Nanobody design against ubiquitin conjugating enzyme E2 A

Target, ubiquitin conjugating enzyme E2 A: YYRPLLIGEKRKRGTFKLTIEFTEEYPNKPPTVRFVSKMFHPNVYADGSICLDILQNRWSPTYDVSSILTSIQSLLDEPNPNSPANSQAAQLYQENKREYEKRVSAIVEQSWRDC

Starting nanobody, numbered sequentially along the chain: QVQLQESGGGLVQAGGSLRLSCAASGSTYGIINYGWYRQAPGKEREFVAGIGLLGDTKYADSVKGRFTISRDNAKNTVYLQMNSLKPEDTAVYYCAVTHIIIIGPGKLPEEDMDYWGQGTQVTVSS

Folding the sequences together gives this model.
Amino acid sequence: YYRPLLIGEKRKRGTFKLTIEFTEEYPNKPPTVRFVSKMFHPNVYADGSICLDILQNRWSPTYDVSSILTSIQSLLDEPNPNSPANSQAAQLYQENKREYEKRVSAIVEQSWRDC
Amino acid sequence: QVQLQESGGGLVQAGGSLRLSCAASGSTYGIINYGWYRQAPGKEREFVAGIGLLGDTKYADSVKGRFTISRDNAKNTVYLQMNSLKPEDTAVYYCAVTHIIIIGPGKLPEEDMDYWGQGTQVTVSS
């Protein structure tokens, strides 16, 4: 997620924490999943919530936490332009990939200190 | 609401191997990460190895290449295969779990663990 970044001579990934909260309606309704770590991503809101269809109107009671995690990891690598939650990140992702990647690199480095 | 039971500890000669098991029971469907920690006499408890729901693994530098963590989700059990054991590996080994999702490399912070087992003694003689 956030694809491995080259830092010095090594590729490194960020380390991110998310909370997952289940209600009595699970698995009929999705759990609430939220980033605790600081994020800069087109599909992640400032409060850490995630604009992801399987956590909303495309949820299925047959999905499990593995399905959710797989989808989140894919979303981190491949932002969805149809679900903008952070307009600044979305704009940079589309219009200035160099600056986008610079911002993401800073967030990845911060993720190591926050852990 | 989660209970953890470690097994597989014991006395072994240096260079030997042990396999620890930790069986989880109770409300197990929300377990995201398993971790193994250890505490030697007079020392702080330290992270050994962790494994996430998707099979991603993490290891302390002191055990890389010698220890292997694995999990069996159908049995709600995590394992720690310990090879090439050294006297420095002597400790009480604890299993722990968290419902917090941690994505990426690095250690599982001890403070994020929700439930702990009672520990199993591993003693490595020279």

The structures and effects on binding described here are a computational model's predictions, and none has been measured.

Mutant 1. L54G removes the side chain of Leu54 in the binder's CDR2, which rests on Ser66 and Leu69 of a target helix. Predicted affinity after L54G is reduced relative to the starting design, which remains the reference. Gly54 makes no lasting contact, and the neighbouring binder residue Leu53 loses its hold on target Ser66. The leucine probably both covers the helix surface and steadies the loop.

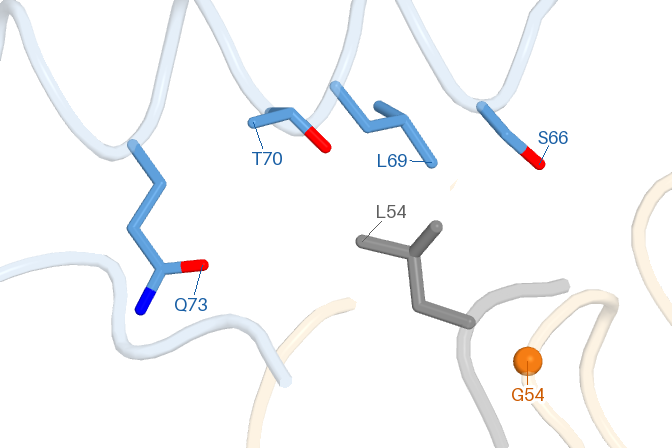
L54G near target Ser66, Leu69, Thr70 and Gln73, with the old side chain in gray, the new one in orange and target residues in blue. Here and below, any dashes link polar atoms that lie close in one sampled model; the text counts only contacts that most of the models share.

Mutant 2. L54E puts a negative charge in place of the same leucine, beside target Ser66 and Leu69. In the model this hurts binding, and Leu54 stays. The binder shifts, with Glu54 packing against target Tyr2 and forming a salt bridge with target Arg3. Binder Asp56, Ile102 and Leu108 gain contacts with target Tyr2, Lys17 and Tyr1 respectively, while binder Leu53 leaves target Ser66 and binder Pro105 leaves target Arg13. The new contacts apparently do not repay the loss of the original fit.

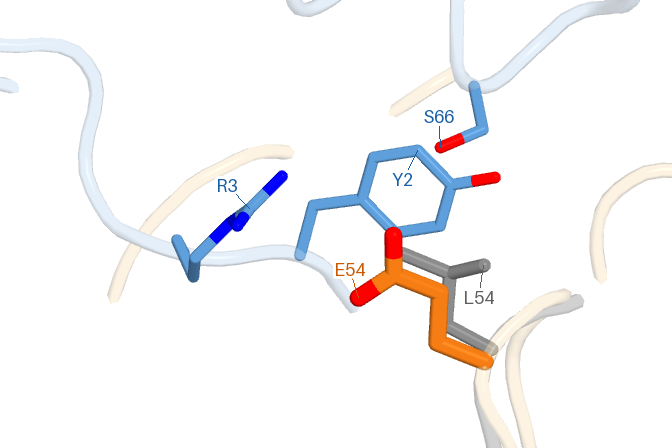
L54E with target Tyr2, Arg3 and Ser66, the old binder overlaid on the new pose.

Mutant 3. H99F replaces His99 in the binder's CDR3, which only grazes target Ile20. Following H99F, the binder is predicted to bind less tightly, so the change is dropped. Phe99 is just as marginal to the interface, and the contacts do not account for the loss.

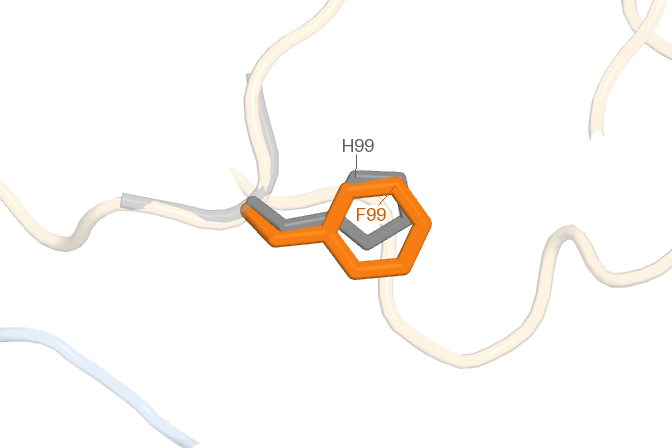
H99F, with no target residue near enough to be drawn.

Mutant 4. K107P changes Lys107, a CDR3 residue with no stable contact with the target. Computed affinity after K107P is improved, and this mutant becomes the reference. Pro107 has no stable contact either, so any benefit is probably indirect. Proline restricts the backbone and may help hold the long loop in its binding shape.

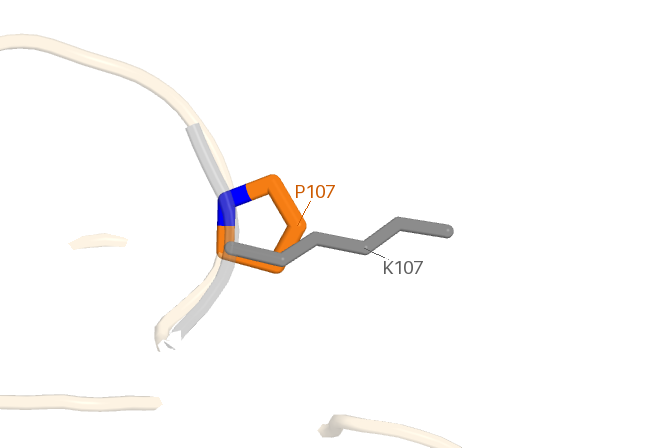
K107P, with no target residue near enough to be drawn.

Mutant 5. L53S puts a small polar residue in place of the binder's CDR2 Leu53, which lies against target Val65, Ser66 and Leu69. The change is predicted to help binding and joins K107P in the reference. Ser53 gives up the leucine's packing and forms a hydrogen bond to target Ser66 through its backbone. Binder Ile32 also packs on target Ile20 again, as in the starting design. A smaller side chain may let the binder settle more comfortably against the helix.

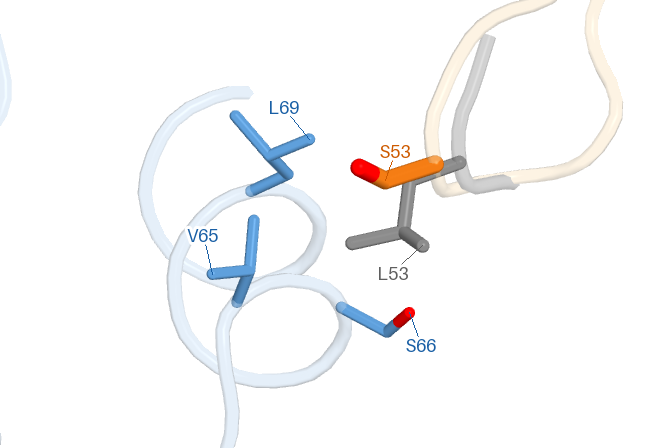
L53S beside target Val65, Ser66 and Leu69.

Mutant 6. G104N adds a side chain at the binder's CDR3 Gly104, which lightly brushes target Gly14 and Thr15. With G104N, the binder is expected to bind far less tightly, and the reference keeps its glycine. Asn104 packs on target Arg13 and hydrogen bonds to the backbone of target Gly14, while its own backbone bonds to target Thr15. Binder Pro105, however, loses its contacts with Arg13 and Thr15. Asparagine seems to displace its neighbour, perhaps because the loop needs glycine's small size or backbone freedom here.

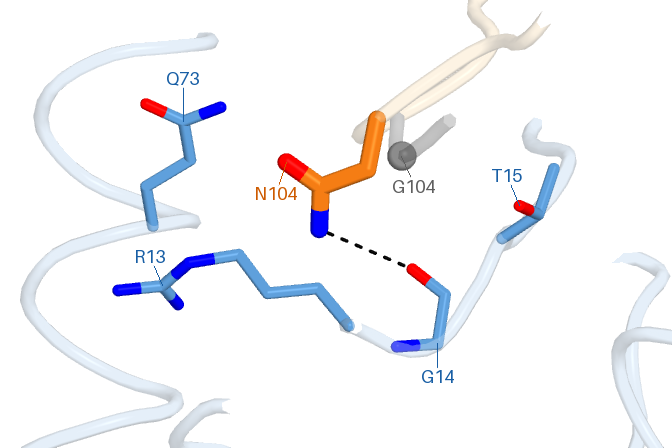
G104N with target Arg13, Gly14, Thr15 and Gln73.

Mutant 7. H99R gives the binder a long, positively charged side chain in place of His99, at the fringe of target Ile20. Modelled affinity after H99R is improved, and the reference now carries K107P, L53S and H99R. Arg99 still only skims Ile20, so direct contacts do not explain the gain. An effect on the loop's shape or the binder's charge is possible.

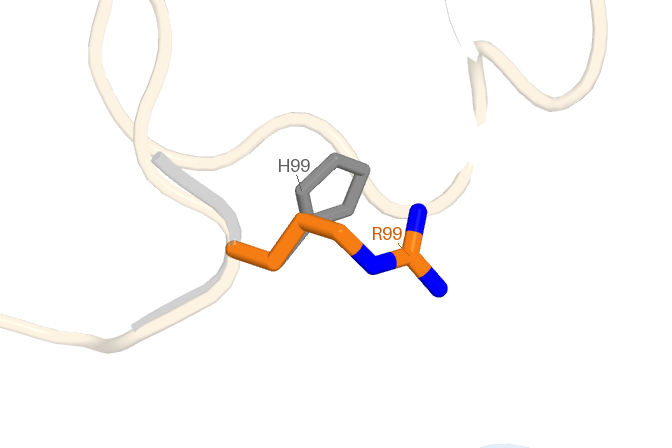
H99R, with no target residue near enough to be drawn.

Mutant 8. R99I swaps that arginine, with its faint contact to target Ile20, for a branched hydrophobic residue. The prediction is that this hurts binding greatly, so Arg99 is retained. Ile99 gets no better purchase on Ile20, and binder Ile100 stops packing on target Lys17. Position 99 may help to place the residues that follow it, and neither hydrophobic replacement tried there is favored.

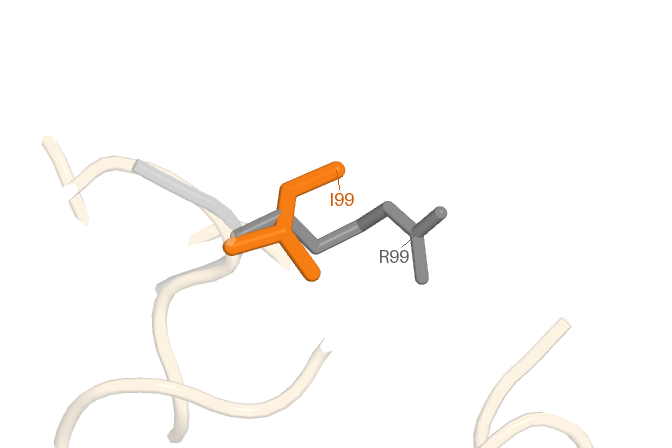
R99I, with no target residue near enough to be drawn.

Mutant 9. G104N is now made in the reference containing Arg99, where binder Gly104 lies in light contact with target Tyr1, Gly14 and Thr15. Following the change, the binder is again predicted to bind far less tightly, and Gly104 stays. As before, Asn104 engages target Arg13, Gly14 and Thr15 while binder Pro105 loses its contacts. This time binder Asp112 also stops packing against target Lys17. The repeat supports the idea that asparagine disturbs the way this loop lies on the target.

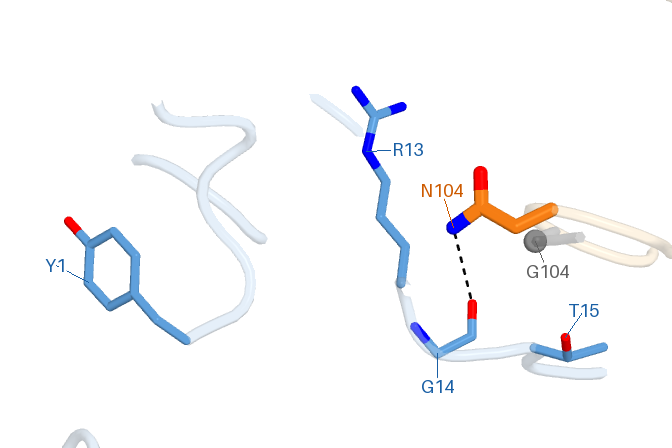
G104N with target Tyr1, Arg13, Gly14 and Thr15.

Mutant 10. L54F places an aromatic ring where binder Leu54 meets target Ser66 and Leu69. Predicted affinity after L54F is sharply reduced, and the reference is unchanged. Phe54 keeps those contacts and reaches further along the target helix to Thr70 and Gln73. Touching more of the target is not enough, possibly because the rigid ring fits this partly polar surface less well than leucine does.

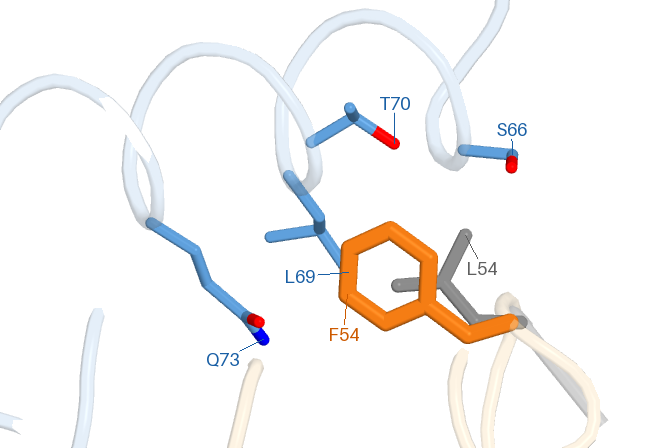
L54F against target Ser66, Leu69, Thr70 and Gln73.

Mutant 11. D112N removes the charge from the binder's CDR3 Asp112, which packs against target Lys17 and forms a salt bridge with it. In the model this hurts binding severely, and Asp112 is kept. Asn112 can still hydrogen bond to the lysine, but the salt bridge and packing are gone. Since the two side chains are almost the same size, the negative charge is very likely what matters.

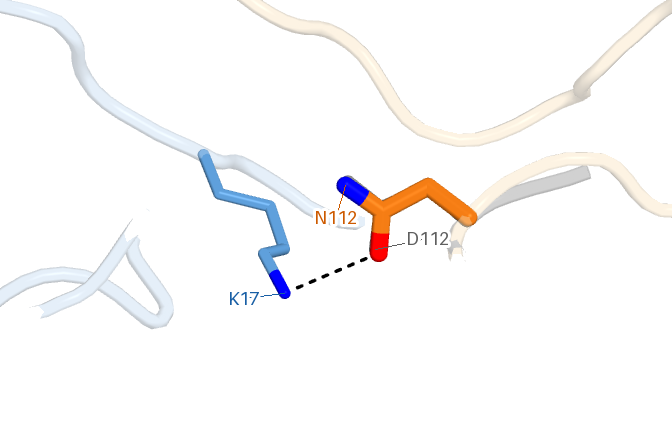
D112N beside target Lys17.

Mutant 12. L54V shortens the binder side chain that covers target Ser66 and Leu69. With L54V, the binder is expected to bind less tightly, so the change is not adopted. Valine touches the same target residues, but binder Ser53 loses its backbone hydrogen bond to Ser66. Branching close to the backbone may nudge CDR2 out of place. Leucine appears to offer a size and shape that glycine, glutamate, phenylalanine and valine all miss.

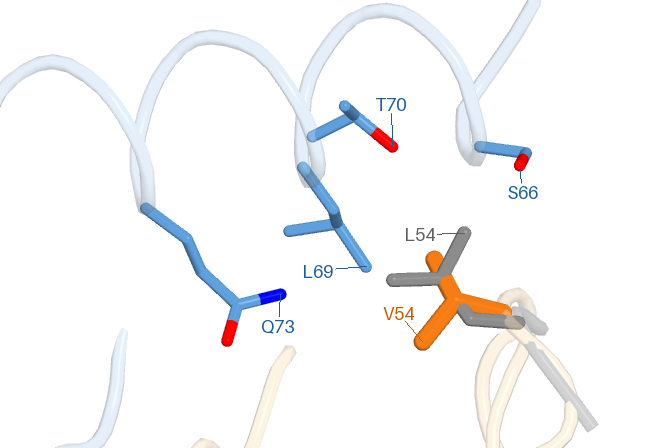
L54V against target Ser66, Leu69, Thr70 and Gln73.

Mutant 13. I101L moves a side-chain branch at the binder's CDR3 Ile101, which pairs backbone to backbone with target Leu18 and packs among target Leu18, Ile20 and Leu69. Computed affinity after I101L is greatly reduced, and Ile101 stays. Leu101 keeps all these interactions, and binder Ile103 even gains a contact with target Leu69, so the contacts offer no explanation. Isoleucine may fit the hydrophobic patch more exactly, or its preference for an extended backbone may support pairing with the target strand.

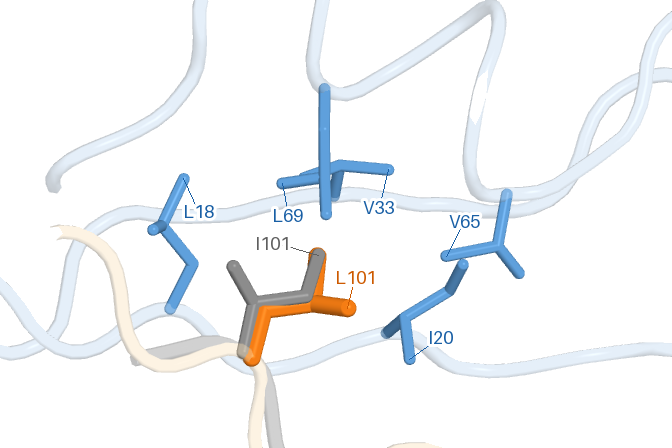
I101L among target Leu18, Ile20, Val33, Val65 and Leu69.

Mutant 14. I100T makes the binder's CDR3 Ile100, which lies against target Lys17, smaller and more polar. The change is predicted to hurt binding and is left out of the reference. Thr100 makes only glancing contact with target Lys17 and Leu18. It retains isoleucine's branching but probably lacks the hydrophobic bulk to cover the lysine's hydrocarbon stem.

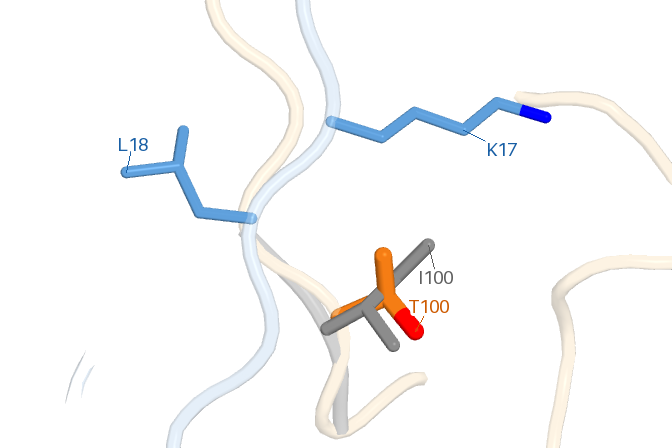
I100T beside target Lys17 and Leu18.

Mutant 15. S53G strips the side chain from binder Ser53, whose backbone hydrogen bonds to target Ser66. Following S53G, the binder is predicted to bind much less tightly, and Ser53 remains. Gly53 lacks that bond and hardly reaches target Ser66 and Leu69. Further away, binder Asp112 loses its packing on target Lys17. Glycine may leave a gap or make CDR2 too flexible, so the earlier gain from serine seems to involve more than removing bulk.

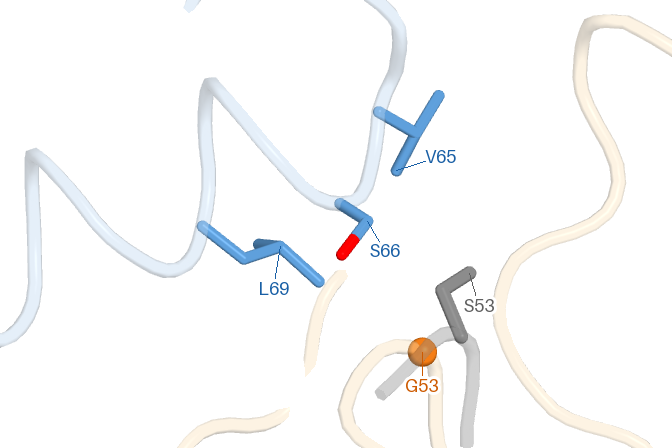
S53G near target Val65, Ser66 and Leu69.

Mutant 16. S53T adds a methyl group to the same serine, at its backbone hydrogen bond with target Ser66. Modelled affinity after S53T is essentially unchanged, and the reference keeps serine. Thr53 packs on target Val65 and Ser66 without that hydrogen bond. Modest packing can apparently stand in for the bond, and what the two favored residues share is a small side chain with a hydroxyl group.

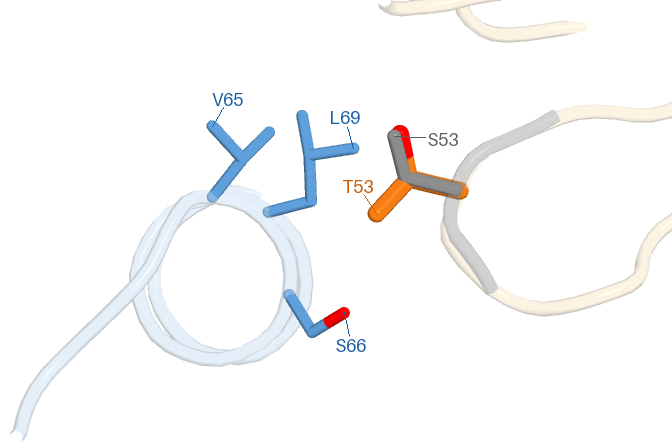
S53T beside target Val65, Ser66 and Leu69.

Mutant 17. I101Y introduces a large aromatic residue where binder Ile101 sits among target Leu18, Ile20 and Leu69. The prediction is that this hurts binding badly, and the change is discarded. Tyr101 preserves the backbone pairing with Leu18 and the packing on Leu18 and Leu69, but both it and binder Ile32 lose contact with target Ile20. The ring probably cannot sit where isoleucine does. Together with I101L, this suggests a site that is selective for shape as well as hydrophobicity.

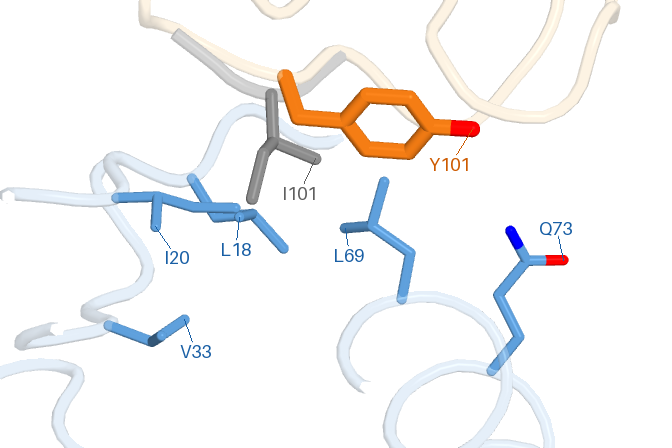
I101Y among target Leu18, Ile20, Val33, Leu69 and Gln73.

The best design overall carries L53S, H99R and K107P. It is predicted to bind far better than the starting nanobody, and its interface is modelled with confidence.

Final sequence: QVQLQESGGGLVQAGGSLRLSCAASGSTYGIINYGWYRQAPGKEREFVAGIGSLGDTKYADSVKGRFTISRDNAKNTVYLQMNSLKPEDTAVYYCAVTRIIIIGPGPLPEEDMDYWGQGTQVTVSS

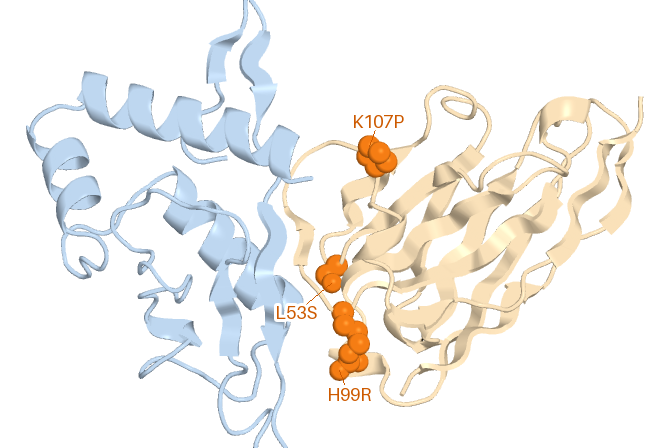
The whole final complex, with the target in pale blue, the binder in pale orange and the side chains that differ from the start as orange spheres.

Against this target, the predictions favor a CDR3 that runs alongside an exposed strand, with the backbones of binder Ile101 and Ile103 bonded to target Leu18 and Phe16. Position 101 prefers isoleucine for the hydrophobic patch of target Leu18, Ile20 and Leu69. Target Lys17 is best met by a hydrophobic side chain at binder position 100 and a negative charge at 112. Glycine at 104 appears to let binder Pro105 reach target Arg13 and Thr15. In CDR1, Tyr29 packs on target Phe22 and Tyr26, and Ile32 on target Ile20 and Val65, although neither binder residue is varied here.

At the target helix bearing Ser66 and Leu69, the predictions favor serine or threonine at binder position 53 and leucine at 54. They also favor Arg99 and Pro107, which have little or no direct contact with the target. They weigh against glycine at 53 or 54, aromatic rings at 54, 99 or 101, asparagine at 104, loss of the charge at 112, and even conservative swaps such as L54V and I101L. Extra contacts alone are a poor guide on this surface, where the predictions favor side chains that fit without dislodging their neighbours.